# Fitting a helical minibinder to a pentapeptide repeat protein

A surface that mixes greasy and charged side chains poses an awkward problem: a partner must cover the first kind without stripping water from the second and leaving them unpaired. The site on this pentapeptide repeat-containing protein from Lactiplantibacillus is such a surface, built mostly from strands, with leucine, methionine and phenylalanine set among acids and bases. All structures here are modeled, so every binding effect is a prediction rather than a measurement.

Target sequence: MDQPRITPADLPAGQFNQILEDEDHLLDNCRISDETIPDTALVHPMFDHVSFENVTFTGRTFERLEITDAEFIKCDFSNCHFEKASLLRVQFKDCKMVGLDLTGAFLNNVSFDNDLLDLSMLCDMKLKATHFNDCRLTDASVMNDRLTRVQFNRCDLDQVSFYQTALKNIDLSTCHFERLDLEAAMARGMSVNLYQAANLAAYFNGIHVK

Starting binder, 76 residues: MKTALELMRSLAARSGGELDAFLERFEAAYRAGDHEALLDVVRETAFAYDEGDDDTVAIADALMREGREERERRRR

Structure prediction before any mutation:
Amino acid sequence: MDQPRITPADLPAGQFNQILEDEDHLLDNCRISDETIPDTALVHPMFDHVSFENVTFTGRTFERLEITDAEFIKCDFSNCHFEKASLLRVQFKDCKMVGLDLTGAFLNNVSFDNDLLDLSMLCDMKLKATHFNDCRLTDASVMNDRLTRVQFNRCDLDQVSFYQTALKNIDLSTCHFERLDLEAAMARGMSVNLYQAANLAAYFNGIHVK
Amino acid sequence: MKTALELMRSLAARSGGELDAFLERFEAAYRAGDHEALLDVVRETAFAYDEGDDDTVAIADALMREGREERERRRR
């Protein structure tokens, strides 16, 4: 997995409002800290070689957001609308993303580490080389997605819907779930632990597990 | 370093015609300097042509680099 091509300590301090004055809606080569961004919508904003720490985006709409070589630490994206975003070499660490909408997005070399993604809309997406580590995704929708080299490590996936998402080569064995929404044909080739296998047998075939 | 246009043309040439419409849109946007349109085409290409994923990453990288170089020229 490729990392963001930044050295955050070397990035000059900046302010998010710079993006509003830029004719291309570009924010680049800066470090943003301790802000609540303006309550405004942007179409096709671009973040390039940036670091965000302790920034609140809650409820903002950035349709077709483009992010390249960025990190987000302790940021709040709850209820944001980032439909059709494109993310390349991006890290999210200790972020709150409850209800985040990434419908139609393309993620390539993206990591989510210790993030809260409850109720998020991860639908109609293409994810490549994307890892979810120690994340909570309870009640998230991961529907109609194309997953290539995607990992879920030690995640809480309870009540996640994988409807219309092929799970071939996807290993859920380190994760927790009691119920998932998925289709038997699309589950072919997934890996699970014994406890999860028993749970799925009940779900797909009505087998009673004691 | 290859330009974004060179990379897009190379991808389209290898696609057996599947990307011709995307290439046409890309070339028009490139001539116009329409950076947002270029990134839109790259995203749509990535969704339409799975075998070109590494190429679309390289094209996006080139577009961002070319944009940075253009912005630096304008600031001088």

The binder meets the site with helix 3, helix 4 and the loop between them. Each candidate is made from, and compared with, the working design, meaning the best one so far.

## The two contact helices and their connecting loop

The first candidate carries A46Y in helix 3, where the alanine rests against the target's F106 and hydrogen-bonds through its backbone to K126. When this edit goes into the binder, predicted affinity rises, and the candidate becomes the working design. Y46 keeps the same partners, while the binder's F47 loses touch with the target's A105. The ring may cover F106 more fully, but no new partner explains the gain.

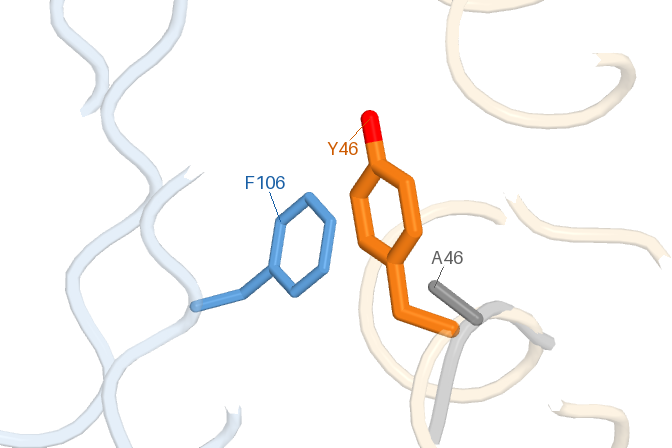
A46Y beside the target's F106, with the old side chain gray, the new one orange and target residues blue. Each close-up shows one of several predicted models, with close polar atoms joined by dashes; a bond that most other predictions lack is treated as absent in the text.

Next comes E36L/Y46A/M64R. E36 touches the target's H44 and pairs with its R64, Y46 lies on F106, and M64, in helix 4, lies against the target's D48. This variant is predicted to perform worse than the working design. L36 keeps H44 but forfeits the salt bridge, A46 retains the tyrosine's partners, and the new arginine hydrogen-bonds to the target's T68. Any of these edits could be responsible.

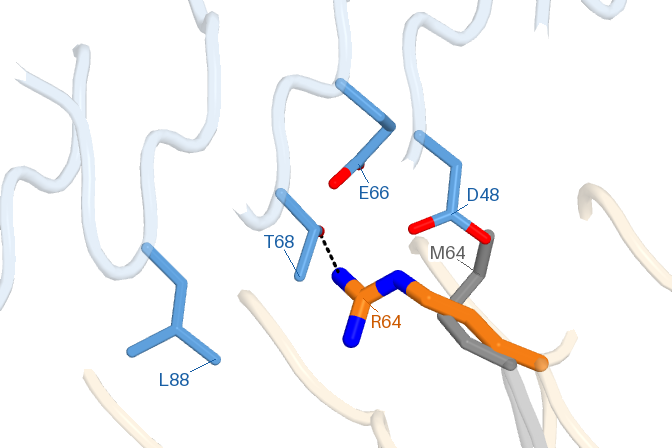
M64R with the target's D48, E66, T68 and L88.

M64R alone replaces only the methionine beside the target's D48. The edit seems to diminish modeled affinity. The arginine forms a salt bridge with the target's E66 and a hydrogen bond with T68, but also approaches the positive R89. Repulsion and the cost of dehydrating a charge may outweigh the new bonds.

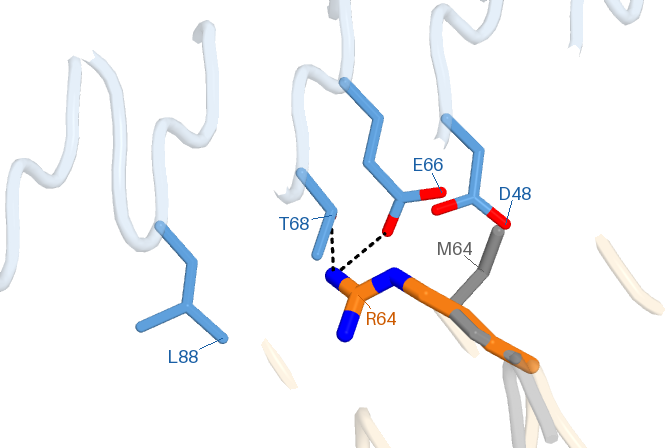
M64R as a single edit, among the target's D48, E66, T68 and L88.

H35Y enlarges a helix 3 ring that leans on the target's M46. The bottom line is poorer predicted binding. Tyrosine still meets M46, and the binder's R43 now sits near the like-charged K84 of the target. The extra bulk apparently wins no new partner and may unsettle the helix.

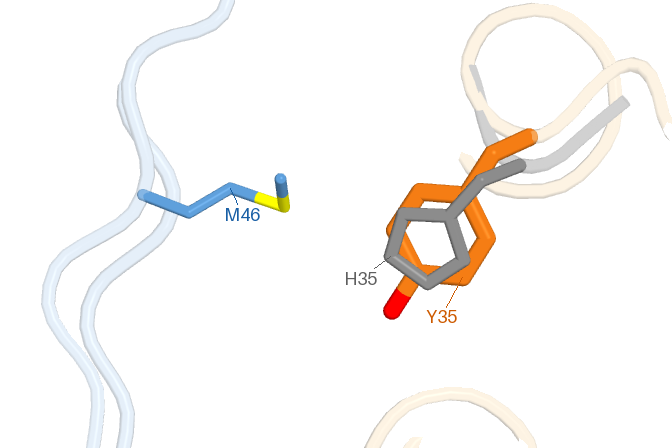
H35Y next to the target's M46.

D50E lengthens the loop aspartate that bridges the target's K126 and R146. Under this edit, the interface is expected to become much weaker. Glutamate holds only R146. The charge is unchanged, so the added methylene probably misplaces the carboxylate in this pose.

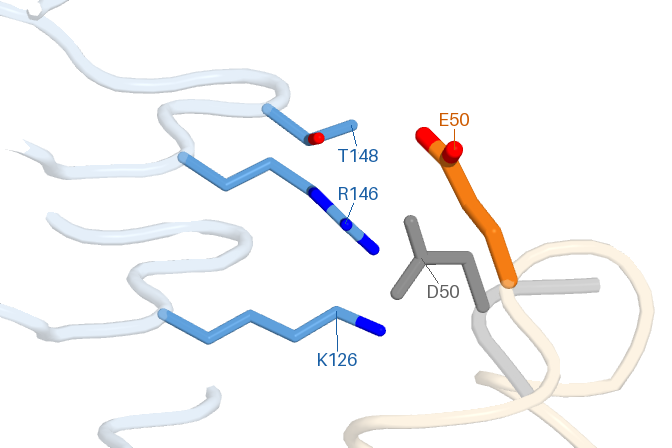
D50E with the target's K126, R146 and T148.

## The patch around the target's S86 and F106

The next candidate is R43H/Y46A/R68N. R43 pairs with the target's E66 and hydrogen-bonds to the backbone of K84, but lies close to the target's positive R64. Y46 sits on F106, and R68 pairs with the target's D48. With these edits in the binder, predicted affinity rises, and this becomes the working design, with alanine back at position 46.

The pose shifts. H43 hydrogen-bonds to the target's S86 and nestles against F106, the backbone of A46 bonds to K128, and N68 only grazes L26 and D48. The binder's H35 leaves the target's M46 for a hydrogen bond with E66, F47 trades M125 for L127 and K128, and D50 releases K126. Relief of repulsion and a better seating are plausible causes, although no single edit can take the credit.

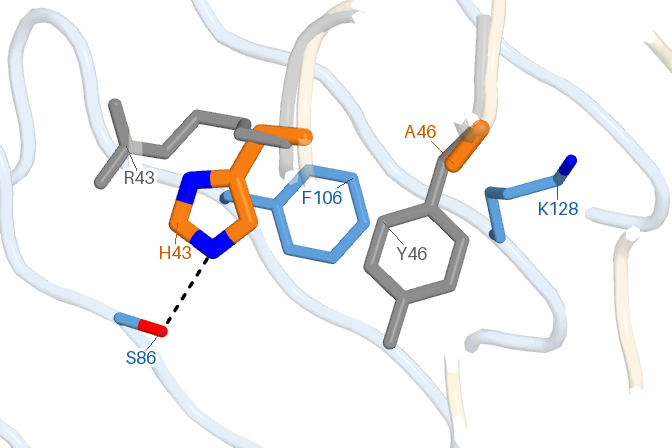
R43H and Y46A with the target's S86, F106 and K128, the old binder laid onto the new pose.

H43W/A60Q/R76K alters the histidine on the target's S86 and F106, an alanine that just brushes L88, and a terminal arginine with no stable partner. Against the target, the variant is predicted to perform worse than the working design. W43 keeps the histidine's contacts and extends to L107 and N108, Q60 settles on L88, and the binder's R75 pairs with the target's D22. However, A46 comes off F106. The indole may crowd the patch, but its effect is not isolated.

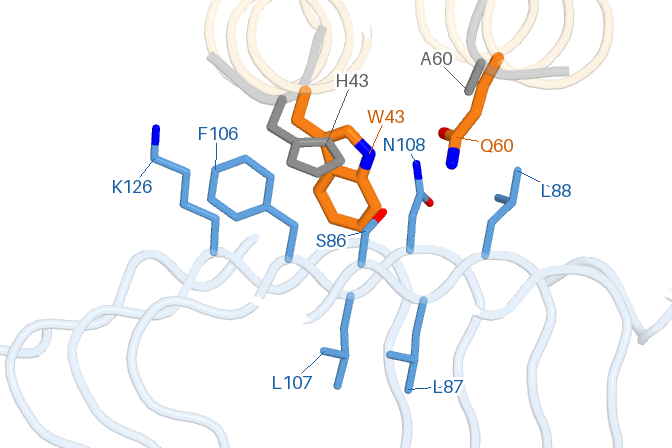
H43W and A60Q with the target's S86, L87, L88, F106, L107, N108 and K126.

In F47V/N68M/R74F, the phenylalanine being replaced lies among the target's F106, K126, L127, K128 and R146. N68 skims L26 and D48, and R74 pairs with E23 and D24. The combination seems to diminish predicted affinity sharply. No reliable bound arrangement emerges, so new contacts cannot be read. Valine is probably too small to fill the ring's place, and F74 cannot form salt bridges; either loss could matter.

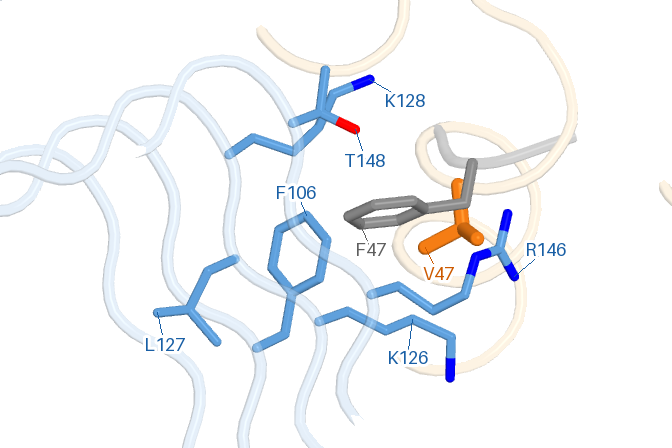
F47V laid onto the earlier design's pose, with the target's F106, K126, L127, K128, R146 and T148.

H43F/F47Q/M64E changes the histidine bonded to the target's S86, the same phenylalanine, and the methionine against D48. The prediction comes down to far poorer binding, again without a trustworthy pose. F43 has no hydrogen-bonding group on its ring, Q47 offers less nonpolar surface, and E64 would bring acid toward acid. Both candidates that remove F47 lose a dependable pose, which suggests, without proving, that it is an anchor.

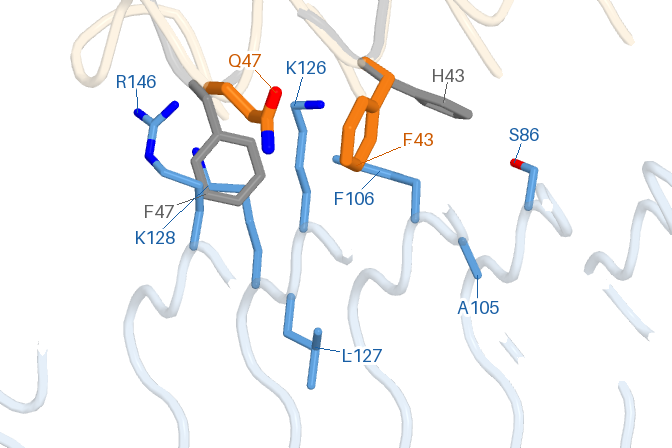
F47Q and H43F laid onto the earlier design's pose, with the target's S86, A105, F106, K126, L127, K128 and R146.

## Salt bridges and the start of helix 3

D61E extends the helix 4 aspartate that pairs with the target's R5 and R89. Under this edit, the modeled interface becomes much weaker. Both salt bridges persist, so the contacts do not account for the drop. The longer, more flexible chain may reach the arginines only with strain.

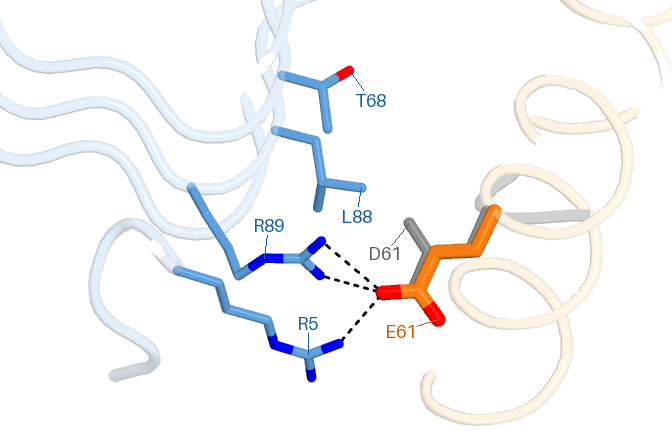
D61E with the target's R5, T68, L88 and R89.

E36Q/L39F/D53N acts on the glutamate paired with the target's R64, the leucine lying on E66, and the aspartate paired with K128 and R149. When these edits enter the binder, predicted affinity falls. The pose moves: Q36 touches the target's H44, F39 spans H44 and E66, and N53 hydrogen-bonds to K126 while still lying on K128. The binder's H43 leaves F106, and H35 loses its bond to E66. The neutral amides give up salt bridges, though the bulkier F39 could also be at fault.

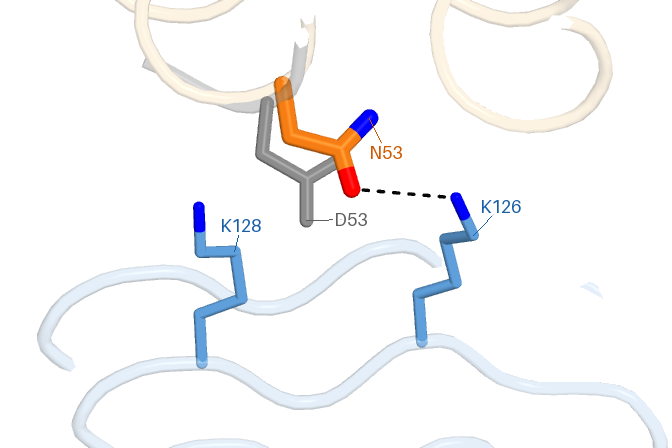
D53N with the target's K126 and K128, the old binder laid onto the new pose.

E36I/H43Y/R75K again replaces the partner of the target's R64, along with the histidine on S86 and F106 and an arginine without lasting contacts. This variant is predicted to perform far worse than the working design. I36 touches only H44, and K75 remains free. Y43 abandons S86 and F106 for the target's R64, K84 and the backbone of G104. Tyrosine may be too long for the histidine's niche, though the edits cannot be separated.

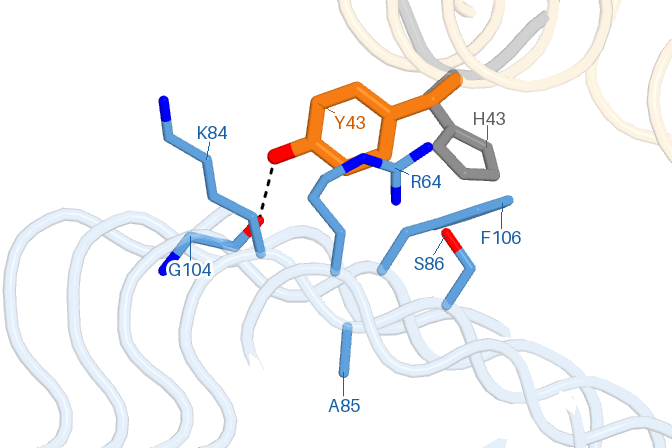
H43Y with the target's R64, K84, A85, S86, G104 and F106, the old binder laid onto the new pose.

H35Y returns in a different setting, since H35 now touches the target's H44 and hydrogen-bonds to E66. The edit seems to cut modeled affinity severely. Y35 lies on the target's M46 instead, the binder's E36 loses the target's R64, and H43 slips off F106. Tyrosine apparently dislodges its neighbors, and the larger penalty this time may reflect the hydrogen bond it also gives up.

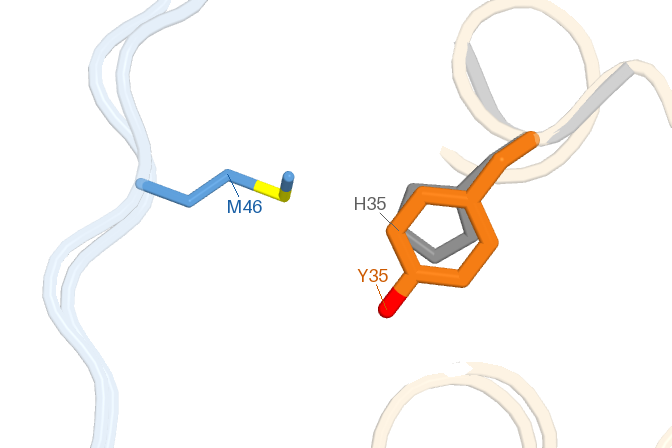
H35Y beside the target's M46, the old binder laid onto the new pose.

## Helix 3 and the binder's outer positions

H43K puts a flexible cation in place of the ring that engages the target's S86 and F106. The upshot is far poorer predicted binding. Lysine keeps F106 but not S86, the binder's F47 loses the target's L127 and K128, and A46 loses its backbone bond. The histidine's bond to S86 likely helps hold this stretch of helix in register.

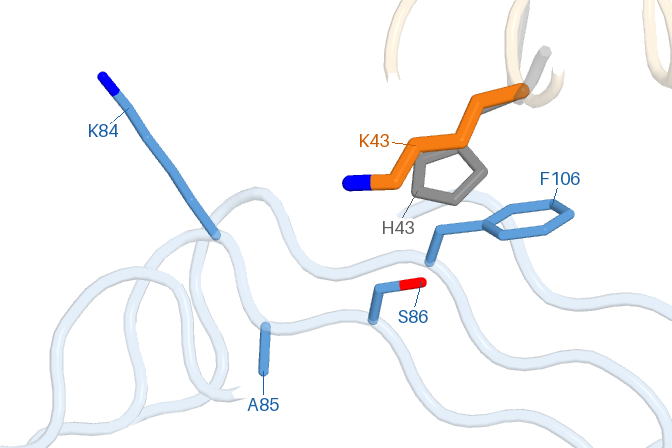
H43K with the target's K84, A85, S86 and F106.

E36L, now alone, replaces the glutamate that lies against and pairs with the target's R64. Under this edit, the interface is predicted to become stronger, and the candidate takes over as the working design. Leucine lies against both H44 and R64, and its backbone hydrogen-bonds to that arginine. The binder's D40 supplies a salt bridge to R64, so added packing may be worth more here than another acid. In the earlier combined candidates, leucine, glutamine and isoleucine reach H44 but miss R64.

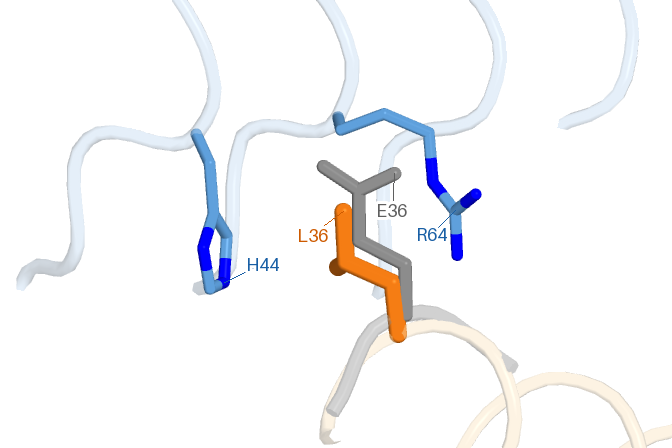
E36L with the target's H44 and R64.

H43L exchanges the histidine on the target's S86 and F106 for a purely nonpolar side chain. With this edit in the binder, predicted affinity falls steeply. Leucine touches F106 but loses S86, as lysine does. Hydrophobic contact alone appears to be insufficient here.

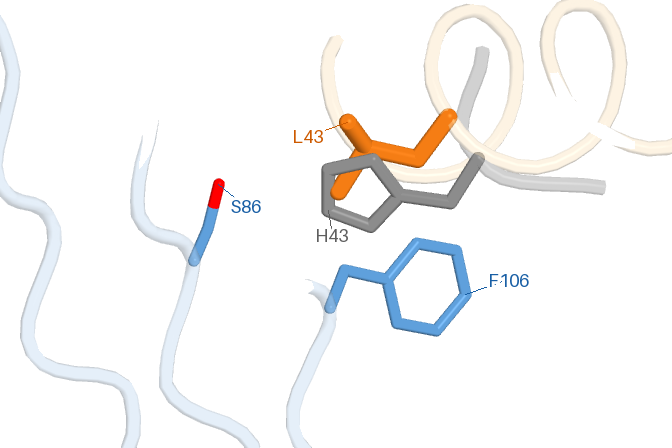
H43L with the target's S86 and F106.

A21P falls in helix 2, at an alanine with no persistent contact with the target. The variant is predicted to perform about on par with the working design, and is not carried forward. Proline makes no contact either. Although it often disrupts helices, this position seems to tolerate it.

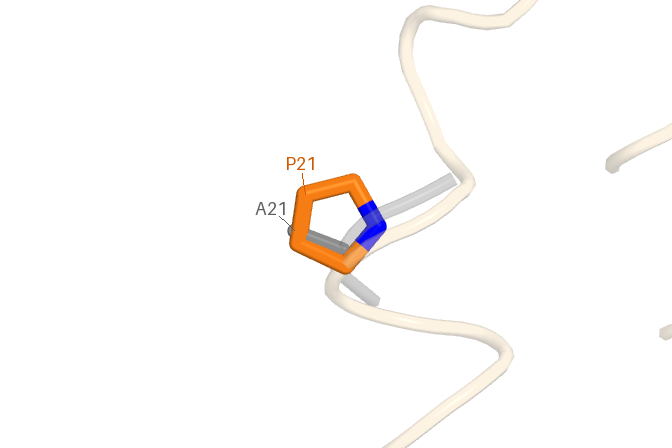
A21P, with no target residue near enough to be drawn.

R31A/A48V/R75L changes binder residues in helices 2, 3 and 4, none of them in regular contact with the target. The edits seem to diminish predicted affinity greatly. The replacements also stay clear of the target, so contacts offer no explanation. An indirect effect is possible, since valine favors helices less than alanine does and removing arginines changes the net charge.

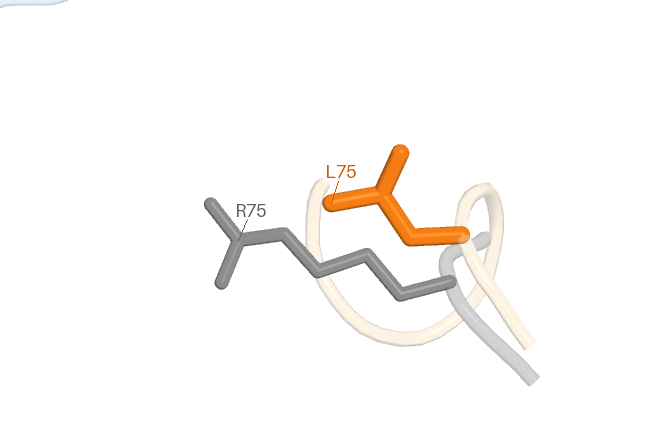
R75L, with no target residue near enough to be drawn.

## The assembled interface

The best design overall carries E36L/R43H/R68N. It is predicted to bind far better than the starting binder, and its interface is modeled with confidence.

Final binder: MKTALELMRSLAARSGGELDAFLERFEAAYRAGDHLALLDVVHETAFAYDEGDDDTVAIADALMREGNEERERRRR

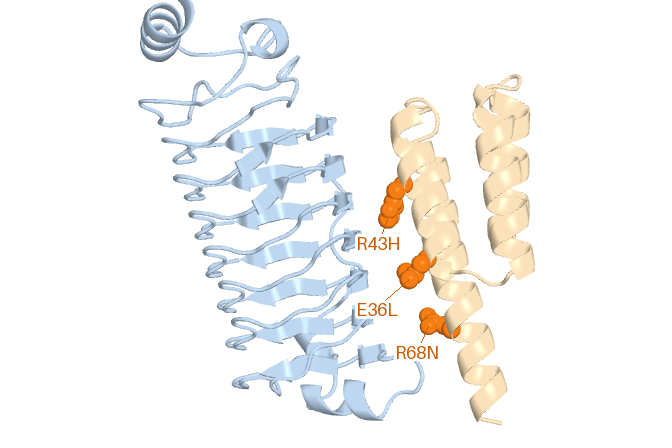
The final complex, with the target pale blue, the binder pale orange and side chains that differ from the start as orange spheres.

On helix 3, the predictions favor histidine at 43, compact enough to sit on the target's F106 while bonding to S86, and histidine at 35, bonding to E66. Leucine suits position 36, against the target's H44 and R64, with D40 supplying the countercharge. F47 appears to provide an aromatic anchor between the target's F106 and the long side chains of K126, K128 and R146. Alanine suffices at 46 in the final pose, although tyrosine is favored in the starting one.

On helix 4, the favored design sets D61 against the target's R5 and R89, D53 against K128 and R149, and R71 and R74 against the acidic edge around D24. V57 covers the target's L88, and uncharged M64 lies on D48 and E66. Of these, only positions 61 and 64 are tested singly.

The predictions argue against lengthening the aspartates at 50 and 61, placing tyrosine at 35, lysine or leucine at 43, or arginine at 64, and assuming that positions outside the interface are free to change. At this site they favor side chains whose length and shape fit their partners over ones that merely add contacts.